Mutating a minibinder against adenylate kinase

The target is adenylate kinase from Burkholderia pseudomallei: MRLILLGAPGAGKGTQANFIKEKFGIPQISTGDMLRAAVKAGTPLGVEAKTYMDEGKLVPDSLIIGLVKERLKEADCANGYLFDGFPRTIAQADAMKEAGVAIDYVLEIDVPFSEIIERMSGRRTHPASGRTYHVKFNPPKVEGKDDVTGEPLVQRDDDKEETVKKRLDVYEAQTKPLITYYGDWARRGAENGLKAPAYRKISGLGAVEEIRARVFDALK

The starting design is a minibinder of 63 residues: QKLTKKEKYYKIFKRQSDKVLEKTGVDFSKFSEEEWLKMSDEEIEKYFFKKMTEDELLSLYIN

The two are predicted to dock like this:
Amino acid sequence: MRLILLGAPGAGKGTQANFIKEKFGIPQISTGDMLRAAVKAGTPLGVEAKTYMDEGKLVPDSLIIGLVKERLKEADCANGYLFDGFPRTIAQADAMKEAGVAIDYVLEIDVPFSEIIERMSGRRTHPASGRTYHVKFNPPKVEGKDDVTGEPLVQRDDDKEETVKKRLDVYEAQTKPLITYYGDWARRGAENGLKAPAYRKISGLGAVEEIRARVFDALK
Amino acid sequence: QKLTKKEKYYKIFKRQSDKVLEKTGVDFSKFSEEEWLKMSDEEIEKYFFKKMTEDELLSLYIN
């Protein structure tokens, strides 16, 4: 199972990614972790990447694809892999295709933006423990207080409605071109000797178990 | 040429303001270098570094 996962912040991607990893025995590919490991090991790609990082520059796409190709050869990728947050650009998607990185599915978890705004803007967090609540859907026993410690809950700045709207605007601007890219490829069929990934869109509304069932039905 | 830590993070946060917004809720595209240099280490830690894992911070070097 070789998968790209798409979804807005607050759509529930992280939870579903954990179910997918467990079901198929595949790793999630973390580009930050690959970069850290390569730099620490002092591989040729890691040494080159470190020069960009020390100068406050982006690591070139060709370097990142090289690291991805090395990572996918590891034994834990024998059953496939999951990408979340990469590719983020058409150039990166093209570079993956050109490098022969095979993908079976692109899975979009779709939640209306109004629902995401409600989910995130109603979230309350206990900073010390990381426990989360929702003023409507999972309220604490005492308003504004953590159930375990009695300590005050906070609304994170990134959960404020105006901030959530900005985050959704960024997501839409970056991800909509990728949706088009992979949707069009699925319609055109095989290119560069690669099968086109199947494009799957599912609703992220409902109980976690219901969403999981939709995910697994889409990936069969 | 090596940059100071604060200079390096200004450059990368500015360049990756959409990821910074996603992870922290702060719209760094609206920061001037002068405003950044005036921030205390405690404020920078609170508003940025404590809101990202090490892997998320390193991912800022990837477009």

The site runs from the target's S30 to K40, across a stretch from M53 to V59, and over to R88 and a helix carrying K166, R167 and V170. It mixes hydrophobic patches with charged side chains. All structures and binding outcomes described here come from computation, not measurement.

At the start, the binder's fourth helix and tail cover one part of this site. Binder L58 rests against target G32 and R36, binder Y61 lies on target M53, and binder I62 sits among target T31, L35, I64 and F86. The binder's first helix runs past target E55 and L58 toward R167 and V170. Both chains have a leucine numbered 58, so keep an eye on which is meant. Each mutant is built from and compared with the current lead, which is initially the starting design.

The first mutant carries I12N+R15A+K30Y, and its predicted affinity falls sharply. It cannot be placed reliably on the target, so there are no new contacts to read. Beforehand, I12 in the binder's first helix leans on target L58, binder R15 grazes the same leucine, and binder K30 sits in a loop near target K166. Making a hydrophobic contact polar is a plausible cause, but the three mutations cannot be separated.

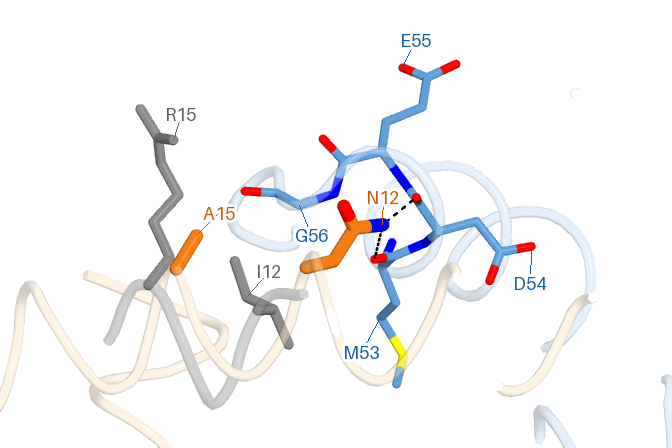
I12N and R15A with target M53, D54, E55 and G56, the old binder laid onto the new pose, with old side chains gray, new ones orange and target residues blue. Here and below, any dashes link polar atoms that lie close in one sampled model; a bond that most other predictions lack is treated as absent in the text.

With E22L, the binder's modelled hold on the target is about the same. In the first helix, E22 forms a salt bridge with target R88 and a backbone hydrogen bond to target R167. Leucine keeps the hydrogen bond and trades the salt bridge for packing against target R167, V170 and Y171. The exchange seems roughly even, and the starting design stays.

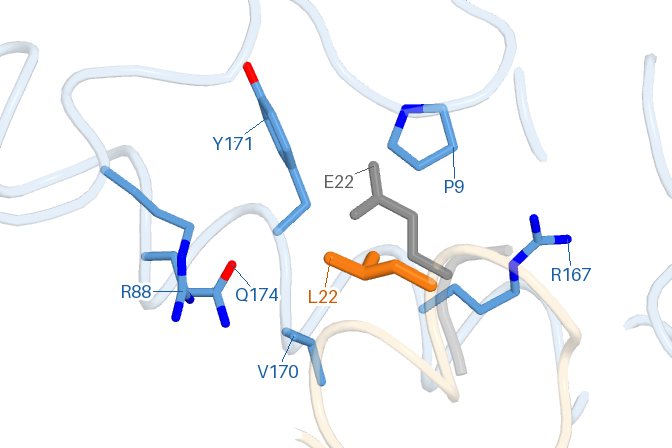
E22L among target R88, R167, V170 and Y171.

S59K appears to improve predicted binding slightly. Serine, in the fourth helix, only brushes target T31 and G32, and lysine extends that light contact to S30 and D84. Nearby, binder D55 gains hydrogen bonds to the backbone of target G32 and D33, and binder N63 gains one to target R88, although salt bridges to target R36 and R88 are lost. The benefit may therefore be indirect. This mutant becomes the current lead.

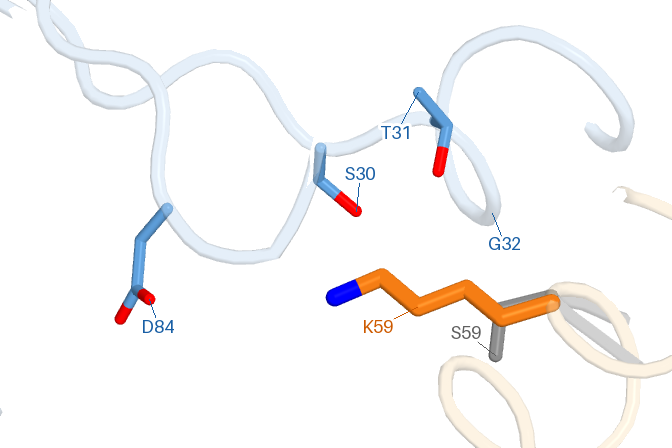
S59K beside target S30, T31, G32 and D84.

The binder is next modified through K11R+E22L+L58Y, and its computed affinity probably falls. Binder position 11 swaps a hydrogen bond to the backbone of target E55 for contact with G56, while binder L22 settles on target R167 and V170. The tyrosine at 58 keeps leucine's contacts with target G32 and R36 and adds L35 and M53. These broader contacts do not explain a decline, and the mutations are dropped.

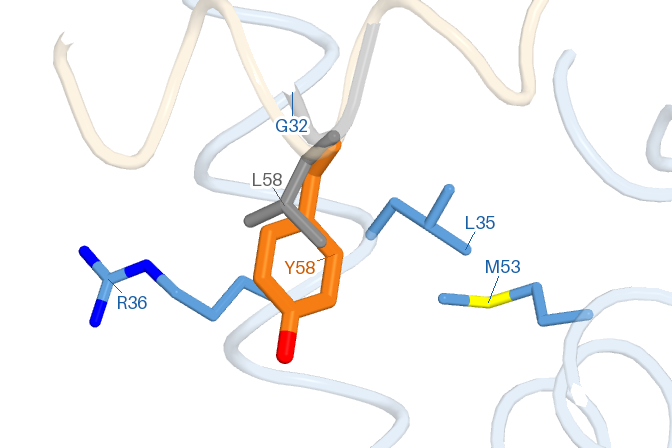
L58Y with target G32, L35, R36 and M53.

With K59F, the predicted hold loosens. Where lysine skims the target around T31 and G32, phenylalanine presses against target R88, and elsewhere binder R15 loses a hydrogen bond to the backbone of target G56. A rigid, nonpolar ring may be a poor match for this polar corner. The current lead keeps K59.

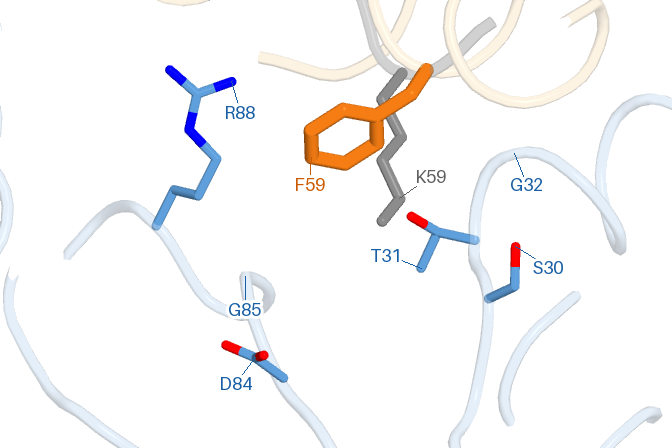
K59F near target S30, T31, G32, D84 and R88.

Y61F is predicted to improve binding slightly. Either ring, in the binder's fourth helix, lies on target M53, and either residue makes a backbone-to-backbone hydrogen bond with target V59. Tyrosine's hydroxyl thus looks dispensable, though the contacts offer no clear reason for a gain. F61 joins K59 in the current lead.

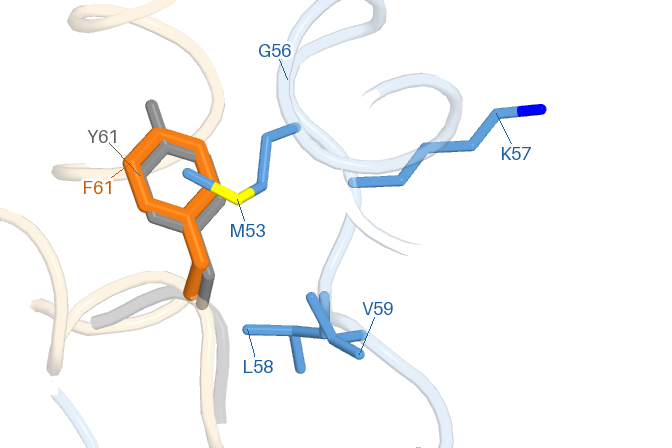
Y61F beside target M53 and the loop from G56 to V59.

E22Y comes next, and computed affinity holds steady. In the current lead, binder E22 only just reaches target P9 and R167. Tyrosine lies against target P9, V170 and Y171 and makes a backbone hydrogen bond to R167, while its neighbor, binder L21, comes off target K166. The added contact brings no evident benefit, so E22 stays.

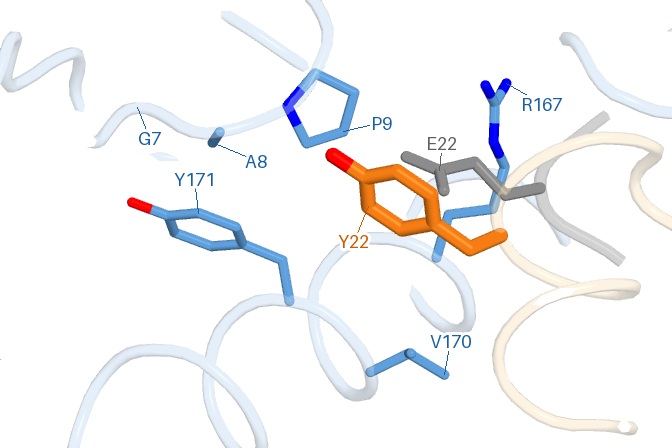
E22Y among target P9, R167, V170 and Y171.

With G25T, the modelled hold loosens drastically. G25 sits in the loop after the binder's first helix, in faint contact with target D158 and T163, and the threonine mutant has no dependable bound position. Glycine can adopt backbone angles and fit spaces that a branched residue cannot, so the mutation may distort the loop or crowd the target. It is discarded.

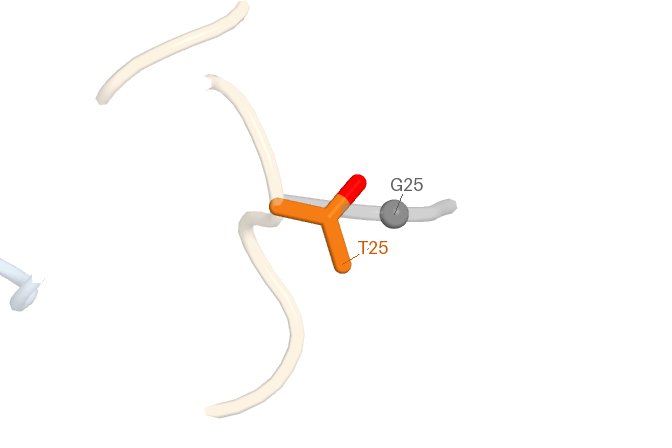
G25T, with the old binder laid onto the new pose.

L3H+K30D+K59N appears to impair binding in the prediction. Near the binder's start, L3 rests on target E55, whereas histidine makes a backbone hydrogen bond with target D54. Binder D30 removes a positive charge from beside target K166 but finds no lasting partner. Binder N59 exchanges contact with target G32 for hydrogen bonds to T31 and R88. That sounds attractive, but binder D55 loses its bonds to target S30 and D33, and binder L58 leaves target G32. Those losses may outweigh the gains, and the current lead stands.

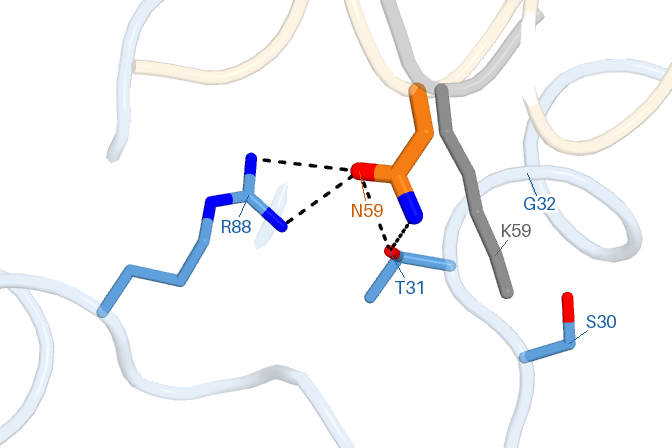
K59N with target S30, T31, G32 and R88.

When the binder is modified through D27Y, its predicted affinity falls. This loop aspartate lies just within reach of target K166. Tyrosine packs against that lysine, while binder L21 loses its own contact with it. The ring may displace a useful neighbor, and it also removes a negative charge near a positive one. D27 is retained.

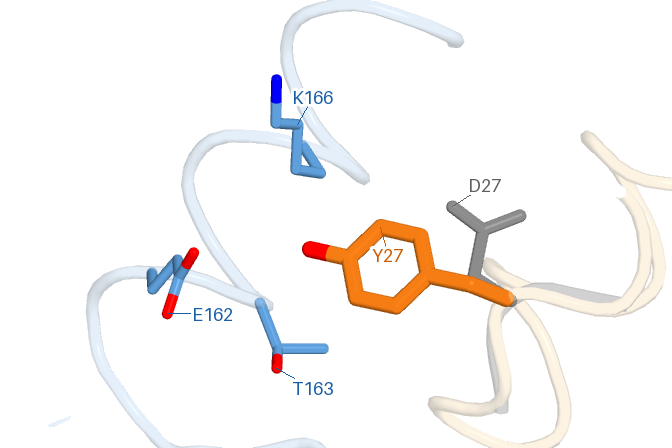
D27Y near target E162, T163 and K166.

With L58F+K59S+F61W, the computed hold tightens. All three lie in the fourth helix. Phenylalanine at 58 keeps leucine's contacts with target G32 and R36 and also reaches L35, V39 and M53, a hydrophobic patch suited to a broad ring. The restored serine at 59 touches target G32 more lightly than lysine, and tryptophan at 61 adds target G56 to the existing M53 and V59 contacts. Binder E54 also gains a salt bridge with target R36. Fuller coverage of the patch is a reasonable explanation, though F58 is not tested alone. All three pass into the current lead.

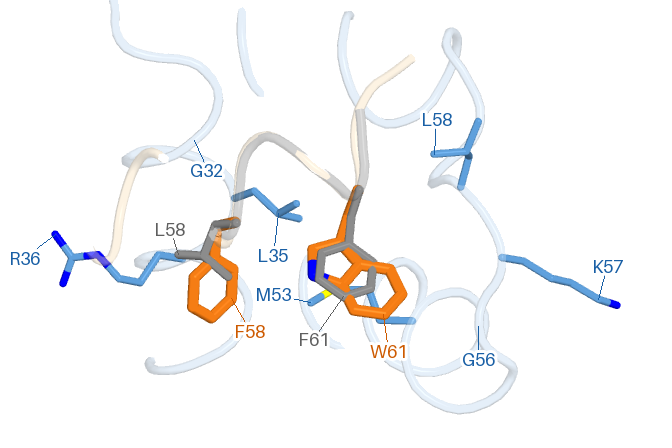
L58F and F61W with target G32, L35, R36, M53 and G56.

K11R+K23L+W61F appears to improve modelled binding a little. Arginine at 11 keeps lysine's contact with target G56 and adds a hydrogen bond to the backbone of target E55. Binder position 23, also in the first helix, has no consistent target contact before or after. Phenylalanine at 61 gives up target G56 but holds on to M53 and V59, suggesting that the larger ring is not essential. The gain belongs to the set, which is carried forward.

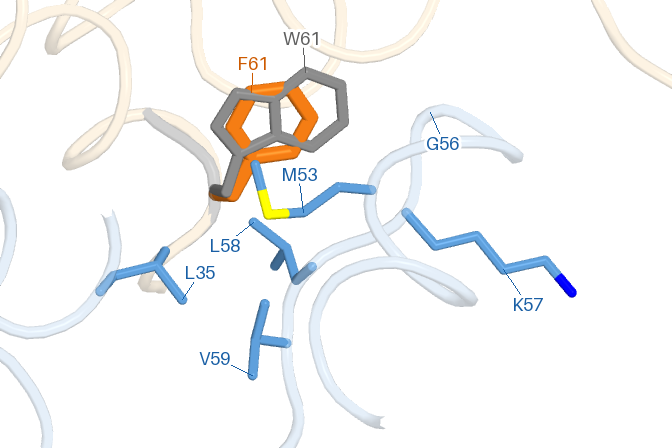
W61F near target L35, M53, G56 and V59.

The next mutation is R15H, and expected affinity stays level. Histidine lies against target L58 from the first helix, as arginine does, so this contact does not seem to need arginine's length or charge. A new hydrogen bond from binder Q16 to target R88 and a salt bridge from binder K51 to target D157 bring no net advantage. R15 stays.

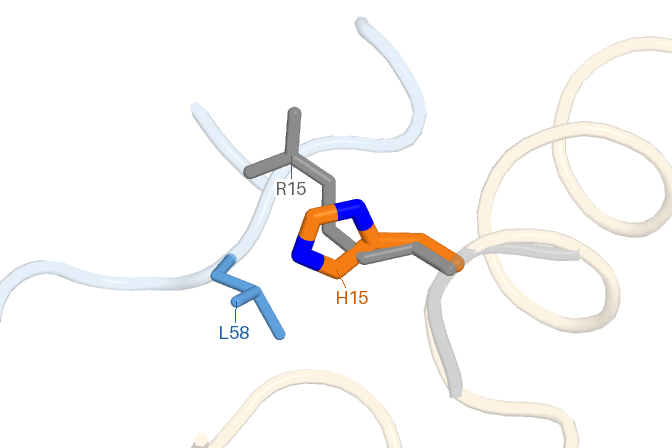
R15H beside target L58.

With E22L+F58Y+F61Y, the predicted hold is essentially unchanged. Binder L22 turns a glancing contact with target R167 into packing on R167 and V170 and a backbone hydrogen bond. Both tyrosines keep the target partners of the phenylalanines they replace, which suggests that the rings matter more than the hydroxyls in this combination. The current lead remains as it is.

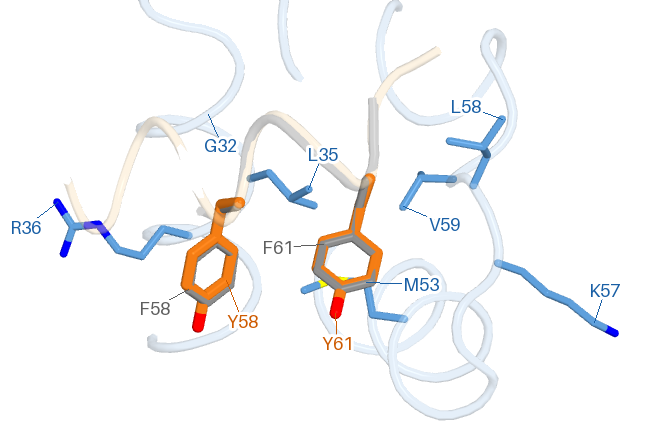
F58Y and F61Y with target G32, L35, R36, M53 and V59.

S59D is computed to improve binding slightly. Serine hardly reaches target G32, whereas aspartate hydrogen bonds to target T31 and engages R88 through both a salt bridge and a backbone hydrogen bond. Binder I62 also gains packing and a backbone hydrogen bond with that arginine. Charge pairing probably helps, but lysine also edged out serine in an earlier background, so a negative charge is not the only option here. D59 enters the current lead.

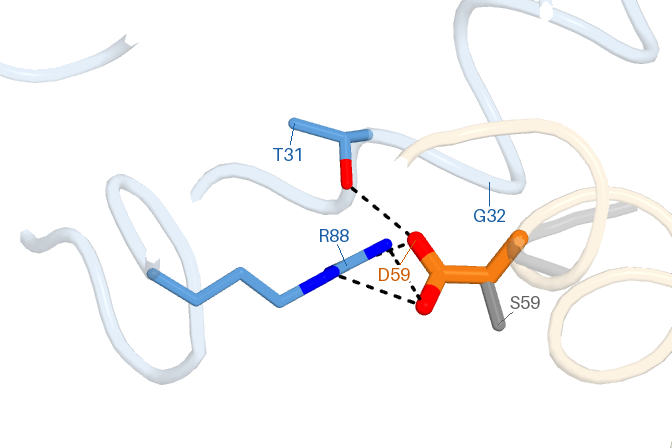
S59D with target T31, G32 and R88.

The binder then takes R11Y+Q16D+D55S, and its predicted affinity drops. Tyrosine at 11 loses the hydrogen bond to target E55 and only grazes G56. Aspartate at 16 loses glutamine's contact with target L58, and binder I12 comes off that leucine too. Serine at 55 replaces an approach between like charges with hydrogen bonds to target D33 and S30, but gives up the salt bridge with R36. A less well seated first helix could be responsible, as could the missing bridge. None of the three is kept.

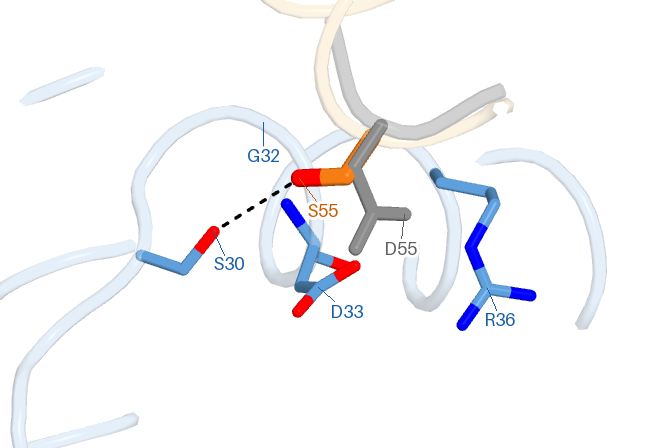
D55S among target S30, G32, D33 and R36.

With E22S, the modelled hold is much the same. Glutamate's faint contact with target R167 becomes a backbone hydrogen bond, which needs no particular side chain, and binder L21 gains contact with target T163 and R167. Like leucine and tyrosine before it, serine makes little difference here, and it is not adopted.

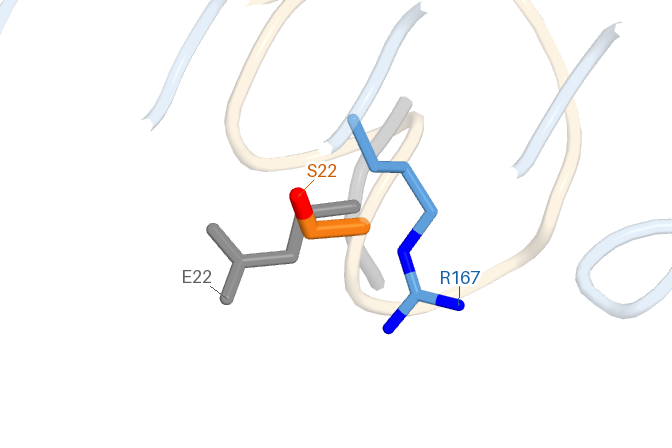
E22S beside target R167.

The best design overall carries K11R+K23L+L58F+S59D+Y61F and is predicted to bind far better than the start: QKLTKKEKYYRIFKRQSDKVLELTGVDFSKFSEEEWLKMSDEEIEKYFFKKMTEDELFDLFIN

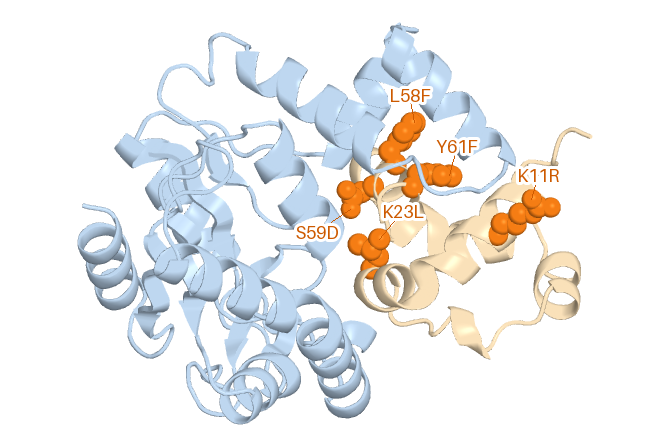
The final complex, with the target pale blue, the binder pale orange and side chains that differ from the start as orange spheres.

The predictions favor a binder anchored by its fourth helix and tail. They point to an aromatic ring at binder position 58 to cover target L35, V39 and M53, and another at binder 61 to lie on target M53 while its backbone pairs with V59. Phenylalanine serves at both. Binder position 59 does well with a polar side chain, with aspartate reaching target T31 and R88, and worse with phenylalanine. Around these, binder I62 supplies hydrophobic bulk, and the acidic binder residues E54 and D55 pair with target K40 and R36.

Along the first helix, the favored arrangement has a long hydrogen bond donor such as arginine at binder 11, facing the backbone of target E55, with binder I12 and Q16 against target L58. That evidence comes from combined mutations, as it does for position 58. Binder position 22 accepts very different side chains, and 15 accepts histidine. In the loop that follows, the predictions favor keeping binder G25 and D27, and avoiding a branched residue at the first or a bulky ring at the second.